User: The target is a response regulatory domain-containing protein from Nitrospirota, possibly just one domain of it, and the binder is a 77-residue minibinder.

Target sequence: MERYNILMVDDEPNVISSLKRIFMDEPYDIYEANSASEGLEMFKNHPIHVVISDERMPEVSGSEFLAMVRDKYPRTIRILLTGYASIEAAMKAINKGEIFRFFTKPWDETEIREAVRAAIVRYNIDSN

Starting binder: SESPEEFIRRQTSKIVRPLARLIIHFIKEQIKENPPGSPAAIRLKELLAKARELLKDKYVDYNEVAEVYKEVKEALA

Here is the predicted structure of the unmutated complex.
């Protein structure tokens, strides 16, 4: 059975716990990080297929982190979660091709589940 | 069955659609901040209708949504 590696980056453990419950029946290995630097370290040790990052984090924002991921690990599919609705930030990320999907908090669990499934389809399309 | 090209187009629309909804919400809030019947309120109502019309498309286009937002900023200047 093929399994996919999902990295979740958020400095709030309760958010990570909520996201993990969404995926409990999916063929995913879930990796966790509480900061951008910890997240980048996970990439060194694991072939991450999909990364989900919160926007608001100390020192390095989620959008800055995902831009680093795009540059270093361009095959990884990037998803942004934000409680902060910024039209300008969203437009910038879309225009630069930095993210596959974004969600505002509170998110719809069915939509996030579908988004990760779609991200994996996209990952596989890009690999062929 | 869906081609890879159609899949990618559909996924692009799924990121642009929430952007359009953020813009619609912003327009609604700005209408509340302006006197009814003012030139700004009239223009903002036109732009609201325009943004809503874009959401009726099967695939929402980024450039059209971005243009609406630009016009909203101009109406508020």
């Amino acid at each position: 059975m093929e399994r996919y590696n999902i990295l979740m980056v958020d400095d709030e453990p309760n958010v990570i716990s909520s996201l993990k419950r969404i995926f409990m029946d999916e063929p995913y290995d879930i990796y966790e990080a509480n900061s951008a630097s910890e997240g980048l370290e996970m990439f060194k040790n694991h072939p991450i297929h999909v990364v989900i990052s919160d926007e608001r984090m100390p020192e390095v924002s989620g959008s800055e982190f995902l831009a680093m991921v795009r540059d270093k690990y361009p095959r990884t599919i990037r998803i942004l979660l934000t409680g902060y609705a910024s039209i300008e930030a969203a437009m910038k990320a879309i225009n630069k091709g930095e993210i596959f999907r974004f969600f505002t908090k509170p998110w719809d669990e069915t939509e996030i589940r579908e988004a990760v499934r779609a991200a994996i389809v996209r990952y596989n399309i890009d690999s062929n | 069955s869906e081609s890879p090209e159609e899949f990618i187009r559909r996924q692009t629309s799924k990121i642009v659609r929430p952007l359009a909804r953020l813009i619609i919400h912003f327009i609604k809030e700005q209408i509340k901040e302006n006197p009814p019947g003012s030139p700004a309120a009239i223009r903002l109502k036109e732009l609201l209708a325009k943004a809503r019309e874009l959401l009726k498309d099967k695939y929402v286009d980024y450039n059209e949504v971005a243009e609406v937002y630009k016009e909203v900023k101009e109406a508020l200047a």

What does the site look like?

Model: One target helix presents I87, E88, M91, I94 and N95, and another presents E114, A118, V121, R122 and I125. A strand supplies R101 and F102, and loops add Y84, I99 and F100. The binder meets this largely nonpolar surface with its first and third helices. Every structure and outcome here is a model's prediction, untested by any assay.

User: Each variant is compared with the baseline, the best design so far, and every edit is on the binder. Weaker or stronger: the binder with K73R?

Model: Neither, by prediction. Position 73, on the third helix, has no lasting contact with the target as lysine or arginine, and the positive charge is unchanged. The baseline stays.

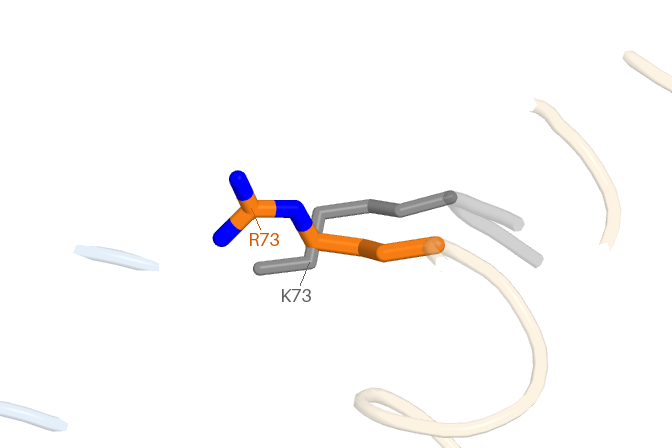
K73R, with the old side chain gray and the new one orange; target residues, blue in these close-ups, are too distant to appear. In every panel, a dashed line is a polar contact in that particular model; the text follows the consensus of the predictions, so the two can differ.

User: Is the S13D variant expected to keep, gain or lose binding?

Model: It is expected to gain binding. Neither serine nor aspartate at this first-helix position engages the target steadily, and binder I15 loses its contact with target R101, so the contacts don't explain the gain. S13D joins the baseline.

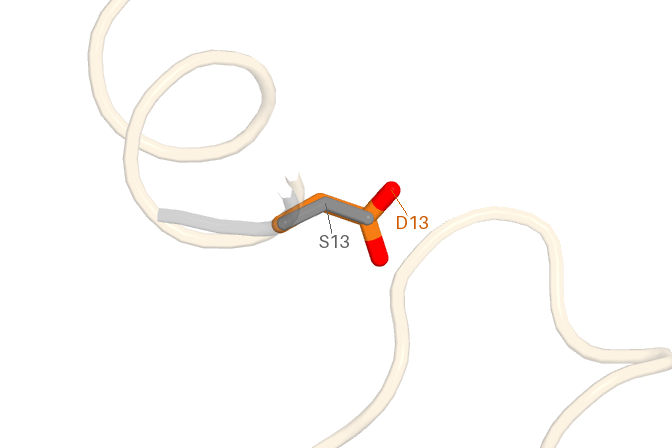
S13D, with no target residue near enough to show.

User: Indicate whether L19Q raises, lowers or preserves binding.

Model: It lowers predicted binding sharply. Binder L19, on the first helix, lies against target I87, M91 and I94, and with glutamine the complex can't be placed reliably. A polar amide probably suffers among greasy side chains that offer it no hydrogen bonds. Leucine stays.

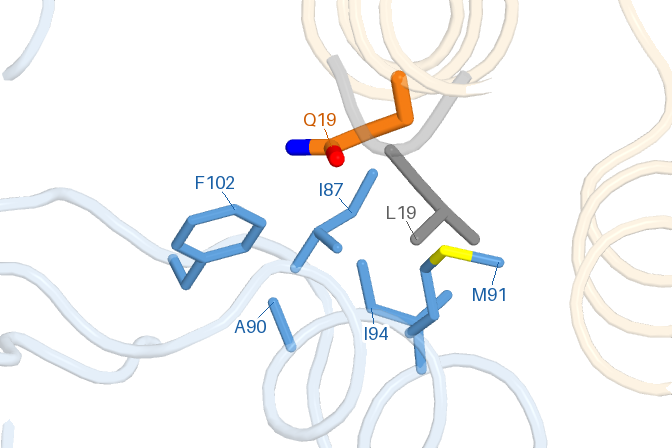
L19Q with target I87, A90, M91, I94 and F102.

User: Does the I15L variant bind less or more avidly than the baseline?

Model: More avidly, in the model. On the first helix, isoleucine reaches target I94, I99 and F102. Leucine keeps these and adds F100 and R101, while binder L19 trades target I87 for F102. Branching farther from the backbone seems to fit this hollow better. I15L is carried forward.

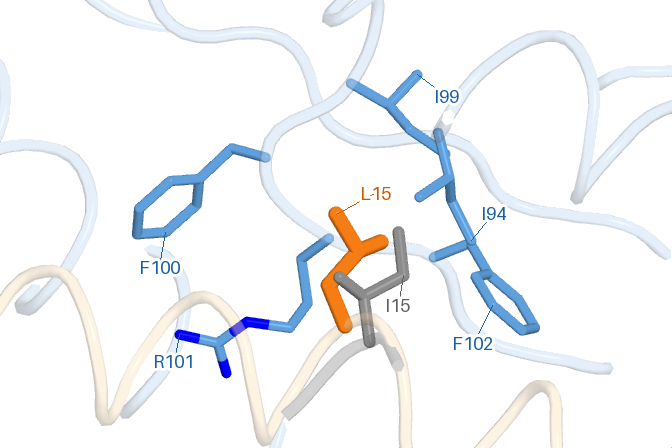
I15L among target I94, I99, F100, R101 and F102.

User: On this baseline, is the effect of K73R on affinity positive, negative or null?

Model: Essentially null, as computed. The lysine now grazes target E88, and arginine forms a salt bridge with it. Water competes for exposed charges, which may be why the pairing earns nothing. The edit is not kept.

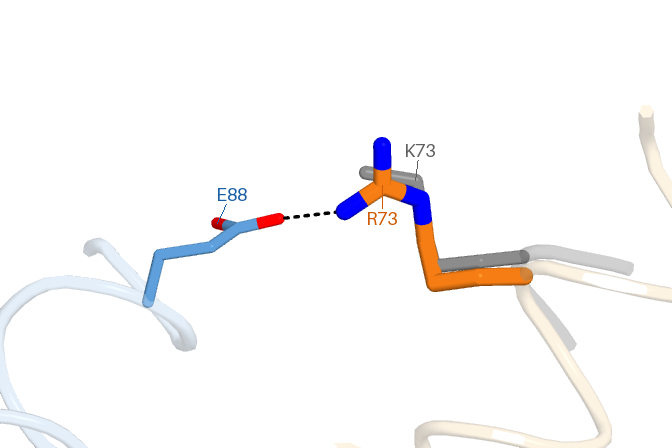
K73R beside target E88.

User: Weaker or stronger: the binder with F7P?

Model: Neither, the model suggests. Binder F7, early in the first helix, covers target A118, V121, R122 and I125. Proline gives up that patch, as do binder P4 and I8, and L15 loses target F102. Meanwhile, binder Q11 gains a hydrogen bond to the target's F100 backbone, and L22 picks up Y84 and I87, which may compensate. The baseline is unchanged.

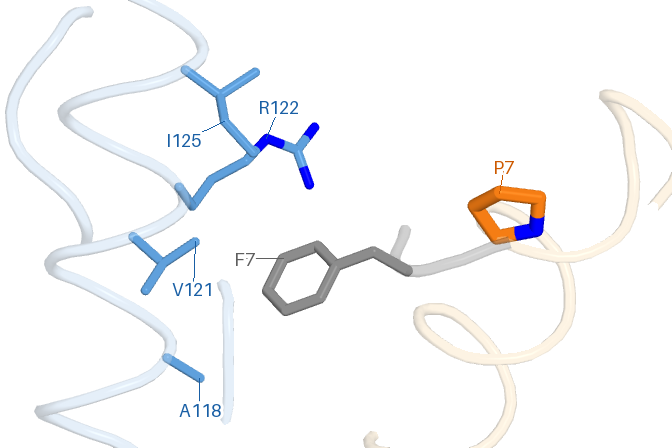
F7P with target A118, V121, R122 and I125.

User: Should the L15F variant keep, gain or lose binding?

Model: It is predicted to lose a great deal. Phenylalanine retains target I94, R101 and F102 but misses I99 and F100. The helix also appears to shift: binder F7 leaves target R122 and I125, while I8 moves onto A118 and V121. The ring is probably too bulky for the space leucine fills, so L15 remains.

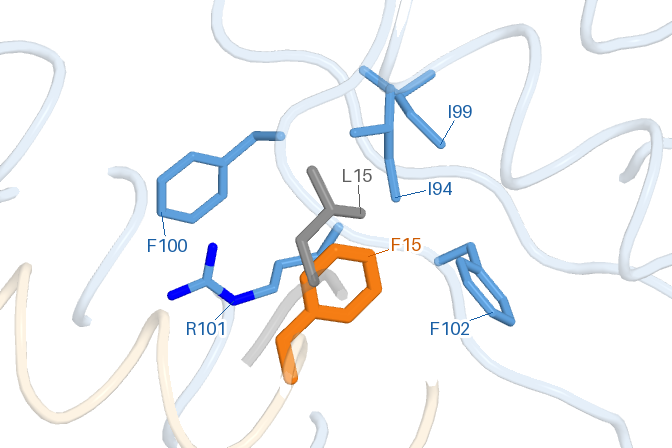
L15F among target I94, I99, F100, R101 and F102.

User: Does F26N/Y62A raise, lower or preserve binding?

Model: It lowers computed binding. Position 26, on the first helix, touches target I87 either way, though asparagine is more polar. On the third helix, Y62 rests against target M91, I94 and N95 and hydrogen-bonds to the M91 backbone, and alanine loses all of that. The missing ring is a plausible cause, but the edits can't be separated. Neither is kept.

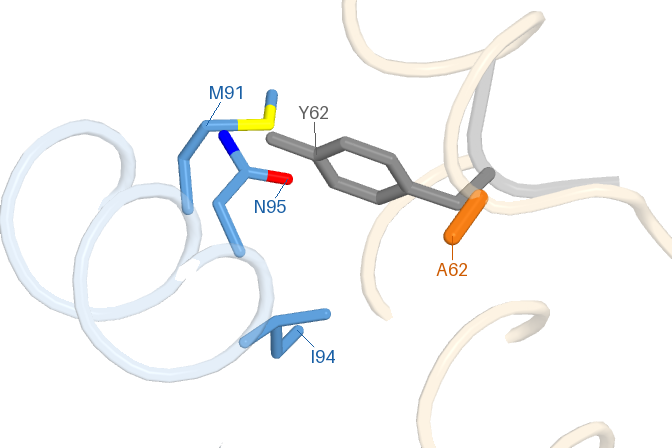
Y62A with target M91, I94 and N95.

User: Would L15K/I23R bind less or more avidly than the baseline?

Model: Far less avidly, by prediction, with no dependable binding arrangement. Binder L15 sits in the hollow by target I94, I99 and F102, and I23, farther along the same helix, meets I87. Both edits put charge against nonpolar surface, and the lysine would also lie near the target's positive R101. Either or both could be responsible, and both are dropped.

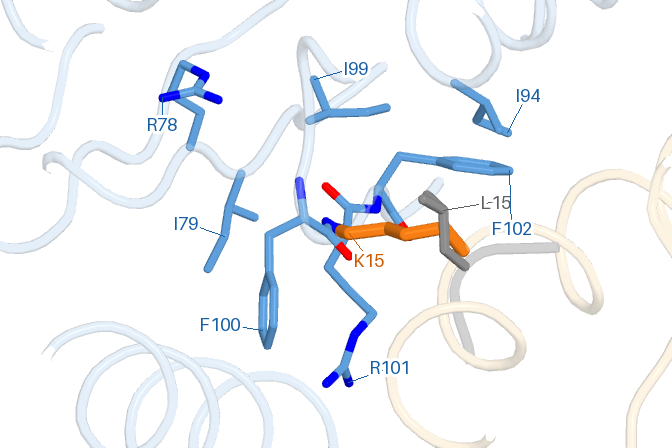
L15K, with the variant laid onto the earlier design's pose, beside target R78, I79, I94, I99, F100, R101 and F102.

User: Is the effect of Y69L on affinity positive, negative or null?

Model: Negative, in the model. Binder Y69, on the third helix, spans target I87, E88 and M91 and hydrogen-bonds to E88. Leucine keeps only M91, and binder Y62 loses its bond to that residue's backbone, though L22 gains I87. This spot seems to suit a ring with a hydrogen-bond donor. Tyrosine stays.

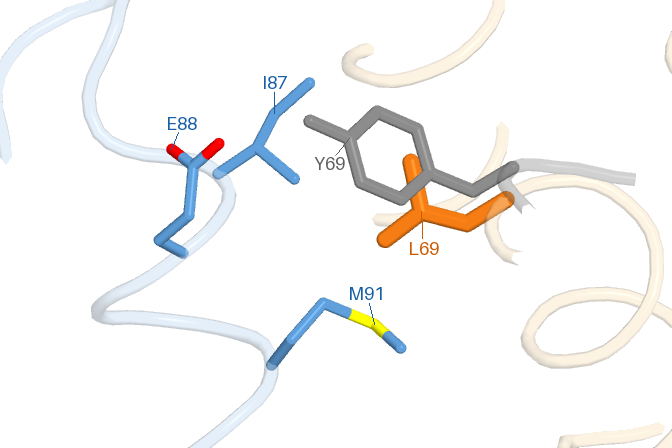
Y69L with target I87, E88 and M91.

User: Weaker or stronger: the binder with Y62F?

Model: Neither is predicted. Removing the hydroxyl costs the hydrogen bond to the target's M91 backbone, but the ring still lies against M91, I94 and N95. That suggests the ring matters more than the bond. The baseline keeps Y62.

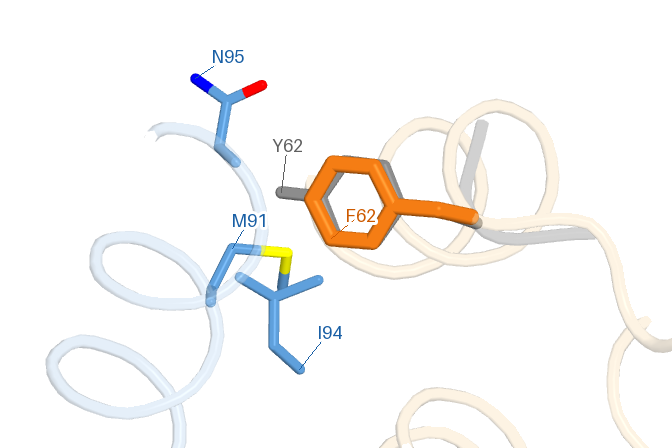
Y62F against target M91, I94 and N95.

User: Is the F7I variant likely to keep, gain or lose binding?

Model: Likely to lose it. Like proline, isoleucine leaves the target patch of A118, V121, R122 and I125, along with binder P4 and I8, and L22 gains target Y84 and I87. Binder H25 also reaches Y84. Here, though, binder Q11 loses target F100, whereas with proline it gains a bond there. That may be the difference, since losing the patch alone can't explain both results. F7 remains.

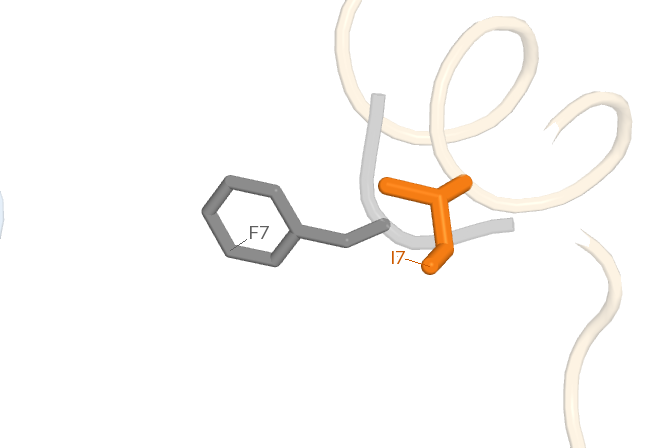
F7I, with the old binder laid onto the new pose and no target residue close enough to show.

User: Tell me whether L19A/Y69H raises, lowers or preserves binding.

Model: It roughly preserves predicted binding. Alanine at 19 keeps target F102 but gives up M91 and I94. Histidine at 69 keeps M91 and the hydrogen bond to E88, but not I87. Binder F26 also loses I87, and Y62 moves its hydrogen bond to target N95. Perhaps alanine is tolerated because it buries nothing polar, and histidine because it still bonds to E88, but neither is tested alone. The baseline stands.

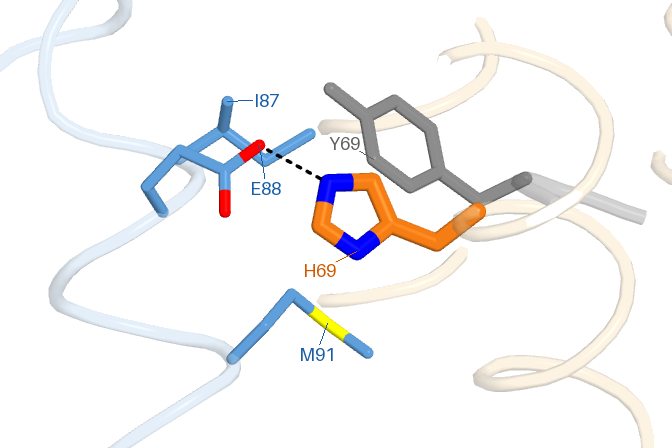
Y69H with target I87, E88 and M91.

User: Does the A66L variant bind less or more avidly than the baseline?

Model: Less avidly, as modelled. Binder A66, on the third helix, only brushes target M91, while leucine presses against it. Binder Y62 gains a hydrogen bond to target N95, but L19 loses I94. The extra bulk may disturb the neighbouring fit, so alanine stays.

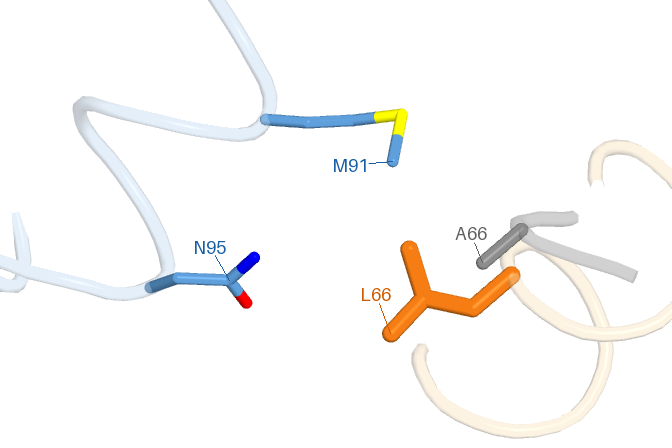
A66L near target M91 and N95.

User: Is the effect of I8W on affinity positive, negative or null?

Model: The computed effect is negative. Both side chains at this first-helix position touch target R122. With tryptophan, binder P4 loses target I125, F7 loses A118 and L15 loses F102, although L22 and H25 gain contacts around Y84. The large ring may nudge the helix out of its seat. I8 remains.

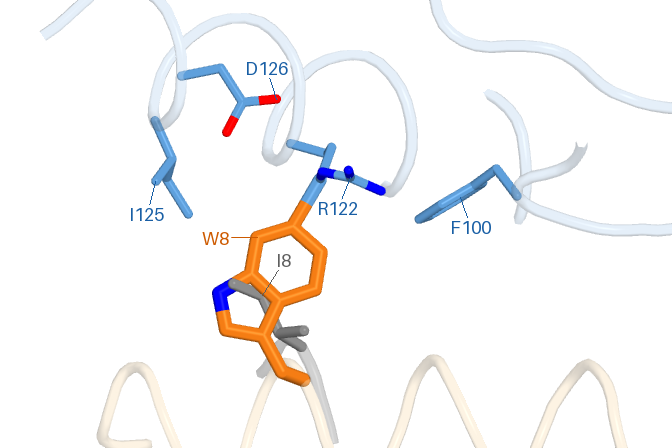
I8W near target F100, R122, I125 and D126.

User: Weaker or stronger: the binder with L19I?

Model: Weaker, by prediction. Isoleucine keeps leucine's contacts with target M91, I94 and F102 and adds A90, while binder L22 gains I87 and Y62 bonds to N95. These additions don't explain a loss. Branching next to the backbone, which leucine and alanine both lack, may sit poorly at this point in the helix. L19 stays.

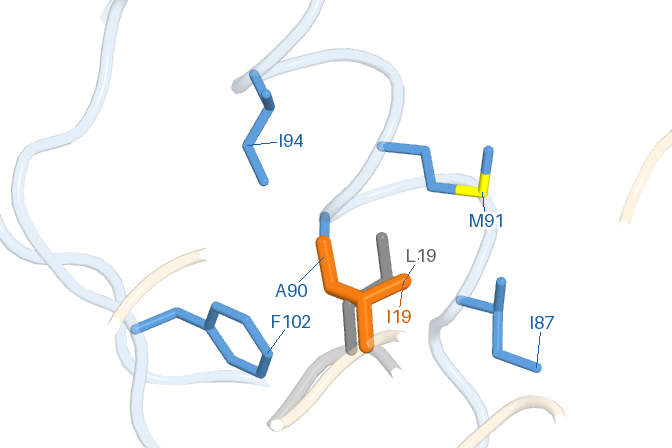
L19I among target I87, A90, M91, I94 and F102.

User: Is the T12Y/P18S variant expected to keep, gain or lose binding?

Model: It is expected to gain binding. Both edits are on the first helix. T12 has no lasting target contact, and tyrosine only skims I94, while position 18 touches target F102 as either proline or serine. Farther along, binder L22 gains target Y84 and I87, and H25 gains Y84. Removing a proline may relax the helix, but similar contacts appear in variants predicted to be weaker, and neither edit can take the credit alone. Both join the baseline.

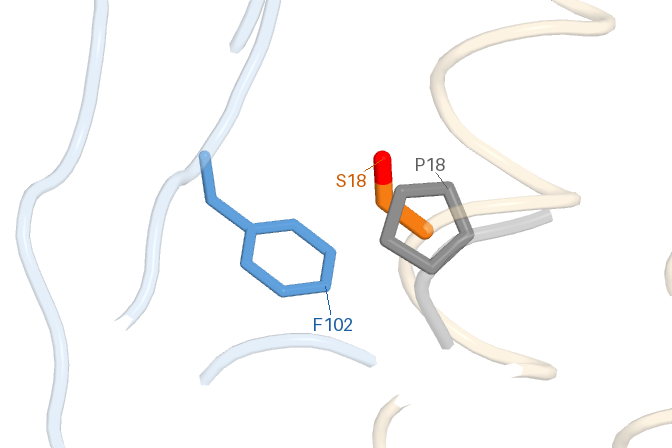
P18S beside target F102.

User: Which design comes out best overall?

Model: The one carrying T12Y/S13D/I15L/P18S. It is predicted to bind far better than the starting binder, and its interface is modelled with confidence.

Final binder: SESPEEFIRRQYDKLVRSLARLIIHFIKEQIKENPPGSPAAIRLKELLAKARELLKDKYVDYNEVAEVYKEVKEALA

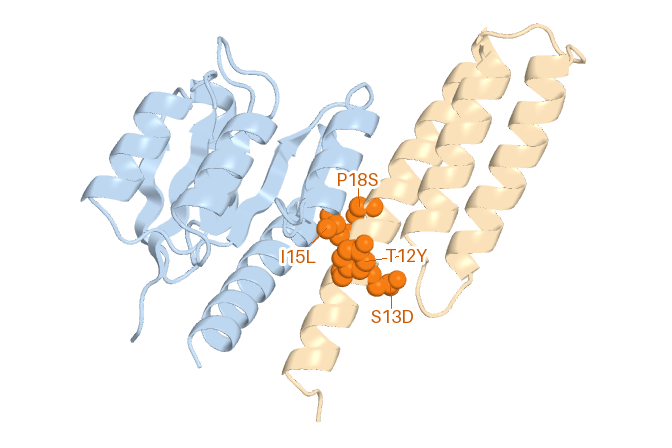
The whole final complex, with the target pale blue, the binder pale orange and side chains that differ from the start as orange spheres.

User: What does this target want from a binder?

Model: The predictions favor a nonpolar centre of the right shape. Leucine is the best side chain tried at binder position 15, against target I94, I99, F100, R101 and F102. Leucine also suits position 19, over M91, I94 and F102, though alanine is tolerated alongside Y69H. Binder L22, I23 and F26 cover target I87.

On the third helix, they favor an aromatic ring at 62, with the hydroxyl optional, a small residue at 66, and a ring at 69 that can hydrogen-bond to target E88. Near the binder's start, F7 and I8 serve the patch around target R122, although proline at 7 does about as well. They also favor D13 and the Y12/S18 pair, for less clear reasons.

The models argue against glutamine or isoleucine at 19, isoleucine at 7, leucine at 69, extra bulk at 8, 15 or 66, and the L15K/I23R and F26N/Y62A pairs. An added contact or salt bridge is no guarantee of better predicted binding, especially if it unsettles the fit around it.